Tuning a minibinder against pullulan synthetase

The target is pullulan synthetase from Mycosphaerellales, or possibly one domain of it: MPSFYQTTAILSLLSTLLPSPIAAAPTPAPLTNFLLITTTSPNPCTNTSALPNVSATSLFDPLDQTPFLLRLIGPGYDSLPRFNLSSSNANASLTTLTEGPEGFGEYVYTSIPPTQGAELTFLPPGAGKAVGGNGTLGLRGGFLLTVDGVAEGWAVCAGPEGEQVIAWKNSTTGCVDTYIQAVAKAPY

The starting design is a 67-residue minibinder: DKERLEMIQEFFEQDKAIFEKIMAKYNKKDKEGELTDEQREKVLKWRDENIAFLKKMIAEIEELKAQ

In silico complex, binder last:
Amino acid sequence: MPSFYQTTAILSLLSTLLPSPIAAAPTPAPLTNFLLITTTSPNPCTNTSALPNVSATSLFDPLDQTPFLLRLIGPGYDSLPRFNLSSSNANASLTTLTEGPEGFGEYVYTSIPPTQGAELTFLPPGAGKAVGGNGTLGLRGGFLLTVDGVAEGWAVCAGPEGEQVIAWKNSTTGCVDTYIQAVAKAPY
Amino acid sequence: DKERLEMIQEFFEQDKAIFEKIMAKYNKKDKEGELTDEQREKVLKWRDENIAFLKKMIAEIEELKAQ
């Protein structure tokens, strides 16, 4: 559980003292080094203080390595891992810098191409290329997370331990549709 | 803000519930003799770390309520 929360206290305190500009609509280039939030609106959010963030995390079970998925995390964290959109592969993917399984170090995790119905999985360095879909991630308008230009299709579904997990085009009972937006600053 | 505090409390309860589910799984395995001594030590260390984390979250929530 400690790893769910990402263990950096300092940034949260500093963030409460800074002005929080709205996430910029990019004219010149898409956001880099951004956070992800979930929301019911496709429009740019101006107040994100009560919107859940998402991070690429595992459950950090001590004896059973769970996959790194996009999981909802609530407000109150000291800092949150950030993402970049990488086009180094044929399919653009999300990369994120986060602590390793023991809570130390910084490792770059990379999403696999989205598959209809499946969670968005992240792989550690050196894991090889996992078999996945062929969807390409993007930021429509510079902020709205898409698969092949489509922002409609993300859902929040229950994971096996009751956590909240992001899936692509999953219509299973109990999944709730959402948009995912890139924002420049922590909502809290 | 009350909305933010309510959300923090909601996620605390989710984290606590996840912790309890994983602990119940390993308590059962331990009773059934399915954990090695090394595995048991890892689970107990993880348990202690999570209890400490949850207590820290409770203190932070109570601080926010007092504001």

The site consists mostly of loops. The binder's first helix runs from target Pro52 and Pro75, past strand residues Leu72 and Ile73, to the target's acidic Glu161, Glu163 and Asp61. Its second helix lies against the target loop from Phe60 to Leu63. All structures and binding effects described here are computed, and none has been measured. Each variant is made from the best design so far, called the reference, and compared with it. Substitutions are always in the binder.

1. With D15F and V43F, the binder is predicted to bind far more weakly. Binder Asp15 has no steady partner in the starting design, while Val43 rests against target Leu63. A phenylalanine may be too bulky for the valine's space, but the variant cannot be placed reliably on the target, and either substitution could be responsible.

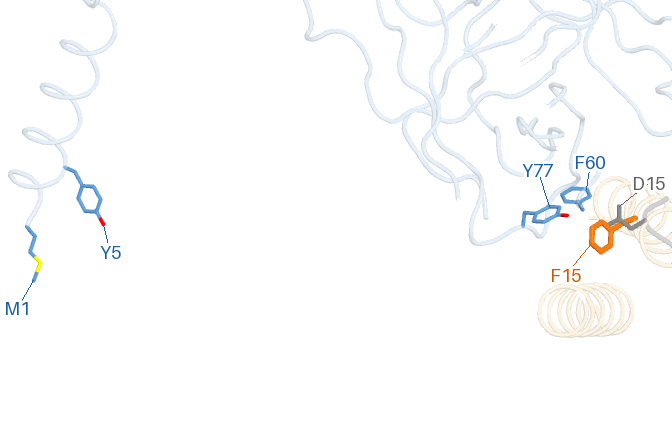
D15F near target Phe60 and Tyr77, with the old side chain in gray, the new one in orange and target residues in blue. Each close-up shows one of several predicted models, with close polar atoms joined by dashes; the text goes by what most predictions agree on, which may be fewer bonds.

2. Combining I18V, K21H and N50L weakens predicted binding. Binder Val18 and His21 keep their predecessors' contacts, and both Val18 and Leu50 reach target Phe60. Histidine is usually uncharged and may suit target Glu161 less well than lysine does, but the contacts themselves show no obvious loss.

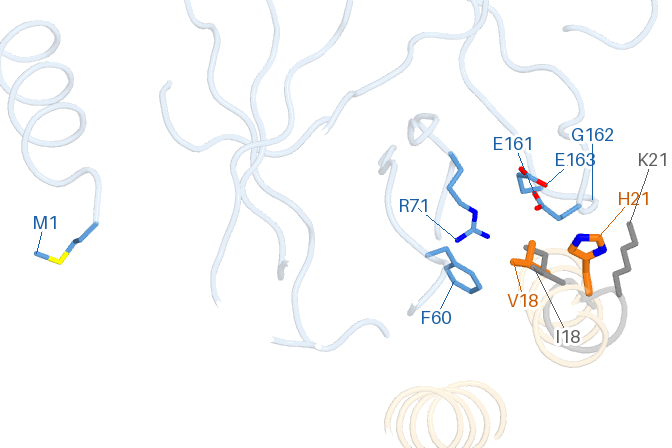
I18V and K21H with target Phe60, Glu161 and Glu163.

3. I22V alone is predicted to bind more weakly. One carbon shorter, the side chain trades target Asp61 for Phe60 and Pro62. Elsewhere, binder Trp46 loses its hydrogen bond to the backbone of target Phe60, and binder Met7 leaves target Leu51 and Pro52. This suggests that a small trim can shift how both helices sit.

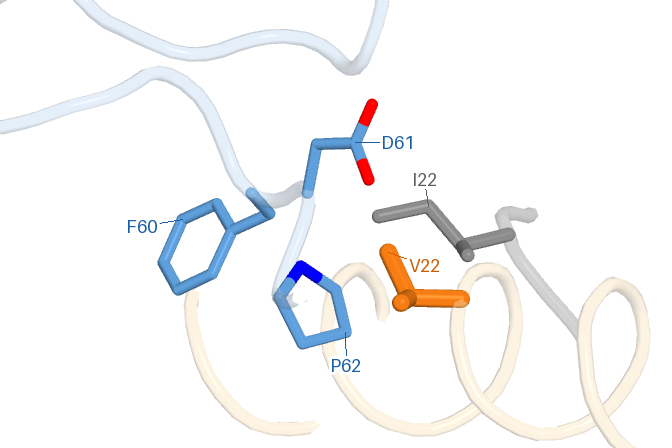
I22V beside target Phe60, Asp61 and Pro62.

4. Predicted binding falls sharply with D1E, K25F and K42S. In the reference, binder Lys25 forms a salt bridge with target Asp61, binder Lys42 leans on target Leu63, and binder Asp1 has no lasting contact. Phenylalanine cannot pair with a charge, and serine lacks lysine's long carbon chain. Either loss could matter, though there is no trustworthy model of this complex to check.

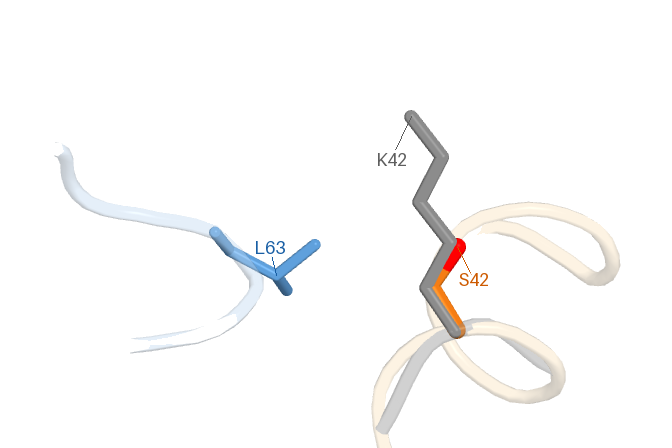
K42S near target Leu63, with the variant overlaid on the reference pose.

5. The variant carrying E3D, I18D and K25Q is expected to bind much more weakly. Its position on the target is uncertain, so the clues come from the reference, where binder Ile18 lies against target Glu161 and Glu163. An aspartate there would probably be repelled. K25Q also removes the charge that pairs with target Asp61, while E3D alters a residue that only grazes target Ala50.

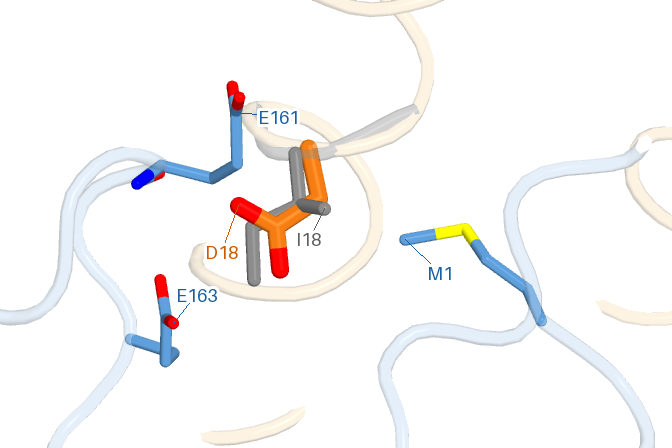
I18D near target Glu161 and Glu163, with the variant overlaid on the reference pose.

6. R4W leaves predicted binding about the same. Binder Arg4 only brushes target Ser49 and Tyr188, whereas tryptophan settles against that tyrosine. Binder Ile18 and Ile22 gain contact with target Phe60, but binder Met7 loses target Ala50 and Leu51. The gains and losses may cancel, and the starting design remains the reference.

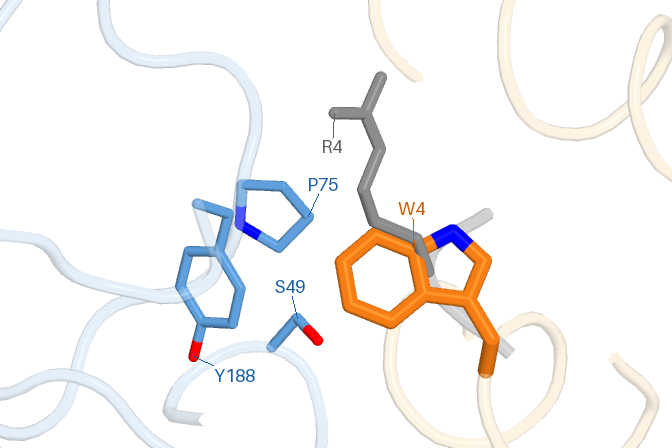
R4W with target Ser49, Pro75 and Tyr188.

7. With N50Q and F53I, the design is predicted to bind more tightly. Binder Phe53 has no stable contact, but Ile53 fits against target Gly76 and Tyr77, and binder Gln50 lightly touches the same tyrosine. Binder Lys42 also gains a salt bridge to target Glu99 and a hydrogen bond to the backbone of target Gly103. The smaller, branched isoleucine may help the second helix seat itself, although neither substitution is tested alone. Both enter the new reference.

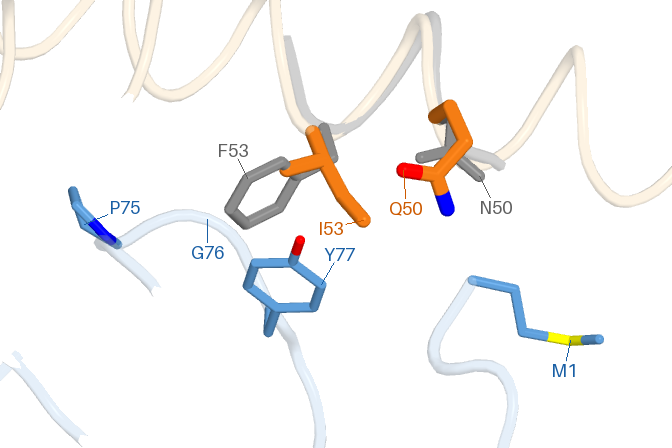
F53I and N50Q near target Gly76 and Tyr77, with the old binder overlaid on the new pose.

8. I8T, Q14R and E60I together make little difference to predicted binding. Where binder Gln14 only skims the surface, arginine hydrogen-bonds to target Gln164 and the Leu72 backbone, and lies along target Glu163. Target Pro75 gains contact with binder Ile60 but is scarcely reached by Thr8. Binder Lys42 loses its links to target Glu99 and Gly103, perhaps offsetting the gains. The reference stays.

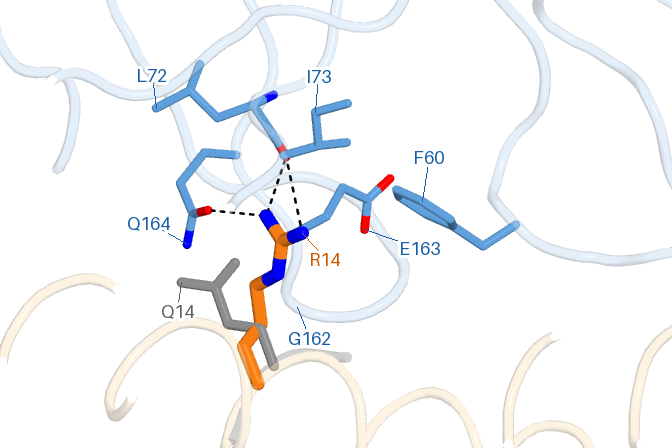
Q14R among target Leu72, Glu163 and Gln164.

9. K65E is predicted to bind about as tightly as the reference. Neither lysine nor glutamate engages the target from this spot near the binder's C terminus, which probably explains why reversing the charge matters so little. The substitution is not kept.

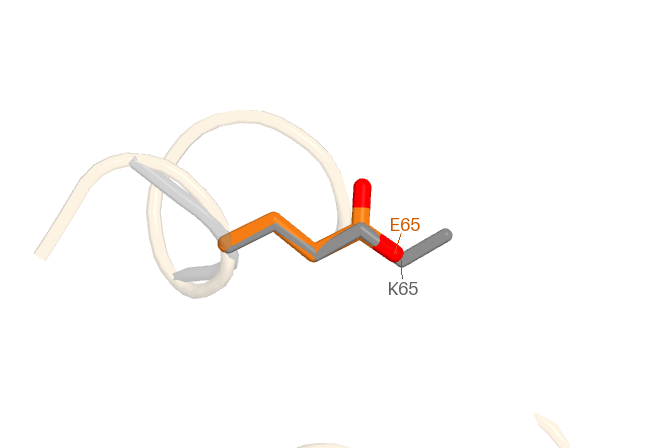
K65E, with the old binder overlaid on the new pose and no target residue close enough to draw.

10. Pairing Q14R with I22V leaves computed binding essentially unchanged. Binder Arg14 again hydrogen-bonds to target Gln164 and the Leu72 backbone, but binder Val22 makes only glancing contact with target Phe60 and Asp61, where isoleucine sits snugly. Since I22V alone was unfavorable earlier, it may be cancelling a benefit from the arginine. Neither is adopted here.

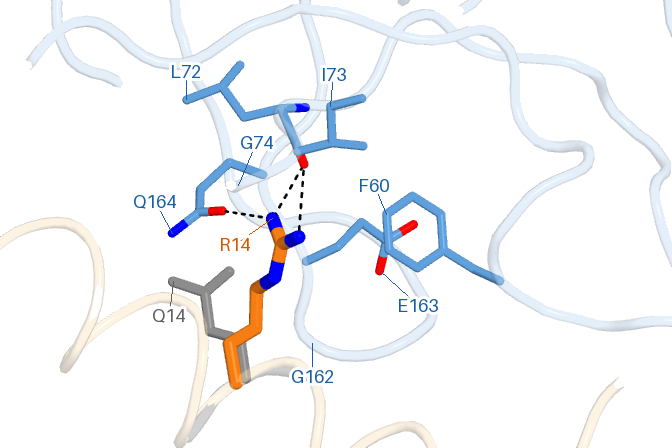
Q14R with target Phe60, Leu72, Glu163 and Gln164.

11. The K56N variant is predicted to bind more weakly. In the reference, binder Lys56 touches target Gly76 and forms a salt bridge with target Asp78. Asparagine keeps the glycine contact and adds a hydrogen bond to its backbone, but gives up the salt bridge. The charge pair appears to be worth more than its neutral replacement.

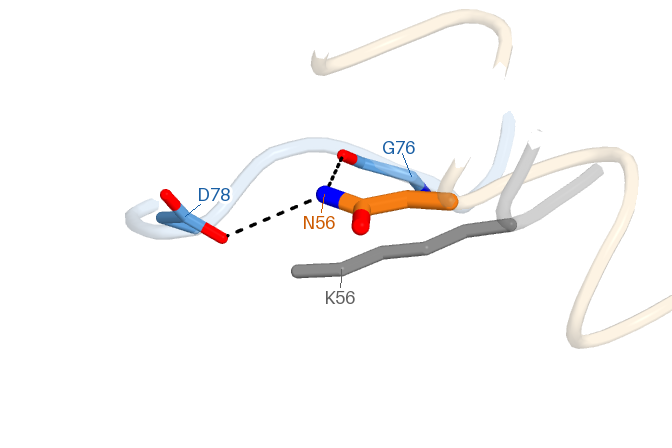
K56N beside target Gly76 and Asp78.

12. D15A with Y26F lowers predicted affinity. In the current reference, binder Asp15 touches target Phe60 and forms a salt bridge with target Arg71, and alanine does neither. Binder Phe26 still covers target Pro62 and Leu63 but lacks the hydroxyl that hydrogen-bonds to target Asp61. Each substitution removes a polar interaction, so the cost cannot be assigned to just one.

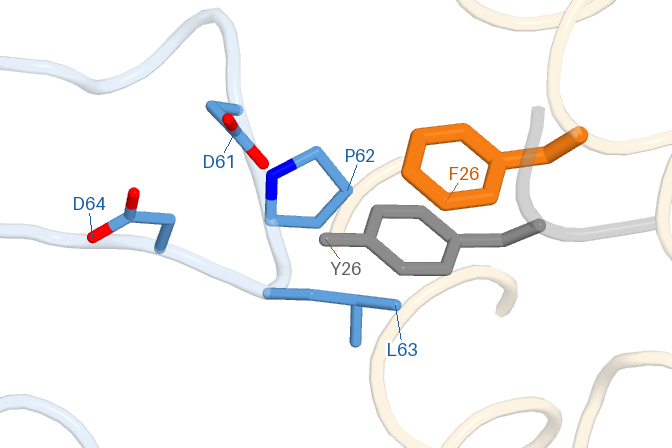
Y26F against target Asp61, Pro62 and Leu63.

13. F12Y, Q14R and E49K yield a design predicted to bind more tightly. Binder Arg14 makes its hydrogen bonds to target Leu72 and Gln164, while binder Tyr12, like the phenylalanine before it, has no steady partner. Binder Lys49 hydrogen-bonds to the backbone of target Gly103, which glutamate did not engage, as binder Lys42 lets go of target Gly103 and Glu99. Added positive charge plausibly suits this acidic site, though the credit cannot be divided. All three substitutions are carried forward.

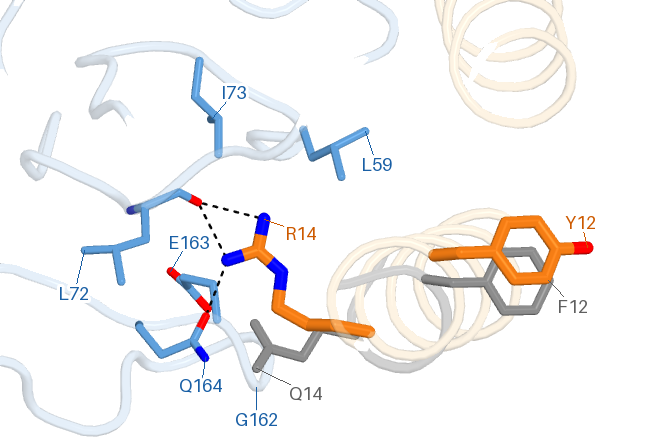
Q14R and F12Y with target Leu72, Glu163 and Gln164.

14. A large drop in predicted binding follows F11M, K21E and K56Y. Binder Met11 loses the phenylalanine's contact with target Leu72, and binder Arg14 no longer hydrogen-bonds to that residue's backbone. Salt bridges also disappear between binder Lys21 and target Glu161, and between binder Lys56 and target Asp78. Contact from the new tyrosine to target Pro75 apparently cannot make up for these combined losses.

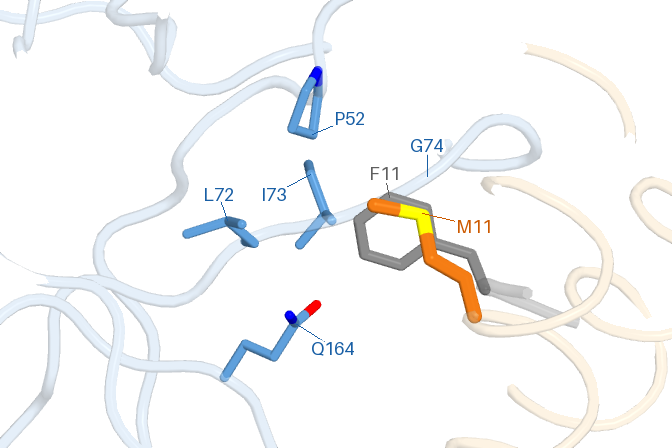
F11M among target Pro52, Leu72, Ile73 and Gly74.

15. On its own, I8T is predicted to bind more tightly, and it becomes the reference. Threonine touches target Pro75 as isoleucine does, and binder Arg4 now reaches that proline too. The smaller side chain may leave room for a closer approach, but the contacts explain little. The benefit may depend on context, since the same substitution was part of variant 8, which made no net gain.

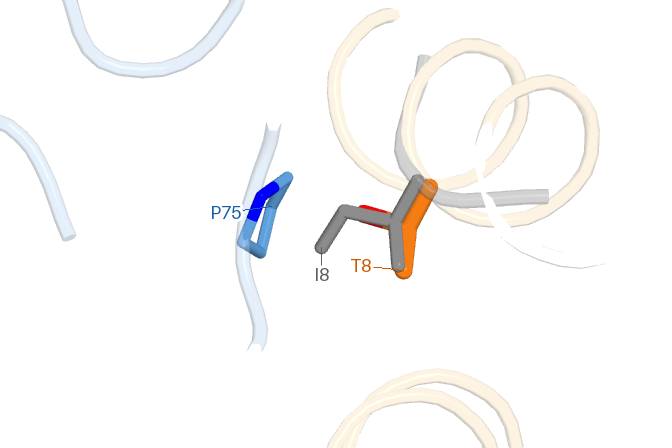
I8T beside target Pro75.

16. With R4W, M7Y and R14T, the binder is predicted to bind far more weakly. Binder Arg4 by now hydrogen-bonds to the backbones of target Ser49 and Pro187, and tryptophan replaces those bonds with nonpolar contacts. Flexible binder Met7 spans target Ala50, Leu51, Pro52, Pro75 and Tyr188, of which tyrosine keeps only Pro52. Binder Thr14 loses the hydrogen bonds to target Leu72 and Gln164. R4W alone was neutral, which hints at the other two substitutions, but that was when binder Arg4 was hardly engaged.

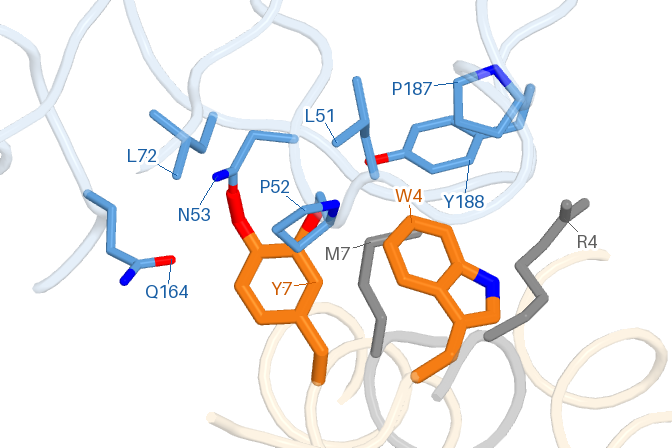
R4W and M7Y near target Leu51, Pro52, Pro187 and Tyr188.

The best design overall is variant 15, which carries I8T, F12Y, Q14R, E49K, N50Q and F53I. It is predicted to bind far more tightly than the starting design, and its interface is modelled with confidence.

Its sequence is: DKERLEMTQEFYERDKAIFEKIMAKYNKKDKEGELTDEQREKVLKWRDKQIAILKKMIAEIEELKAQ

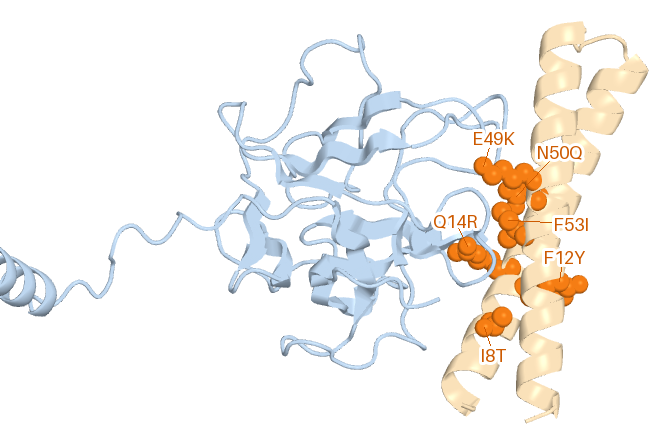
The final complex, with the target in pale blue, the binder in pale orange and side chains that differ from the start as orange spheres.

On the binder's first helix, the predictions favor nonpolar side chains that fit closely: flexible Met7 and aromatic Phe11 around target Pro52, and Ile18 and Ile22 against target Phe60. The smaller Thr8 suits target Pro75 in the final setting. Polar groups surround these contacts. Binder Arg4 and Arg14 reach the target backbone, binder Lys21 pairs with target Glu161, and binder Lys25 and Tyr26 hold target Asp61.

On the second helix, they favor binder Val43 and Trp46 on the target's Phe60 to Leu63 loop, binder Ile53 against target Gly76 and Tyr77, and binder Lys49 and Lys56 opposite target Glu99 and Asp78. They argue against shortening binder Ile22 or removing the charge of Lys56. With less certainty, because the substitutions came in groups, they also disfavor acids facing target Glu161 and Glu163, new aromatic rings at binder positions 7, 15, 25 and 43, and giving up established hydrogen bonds or salt bridges for nonpolar contact.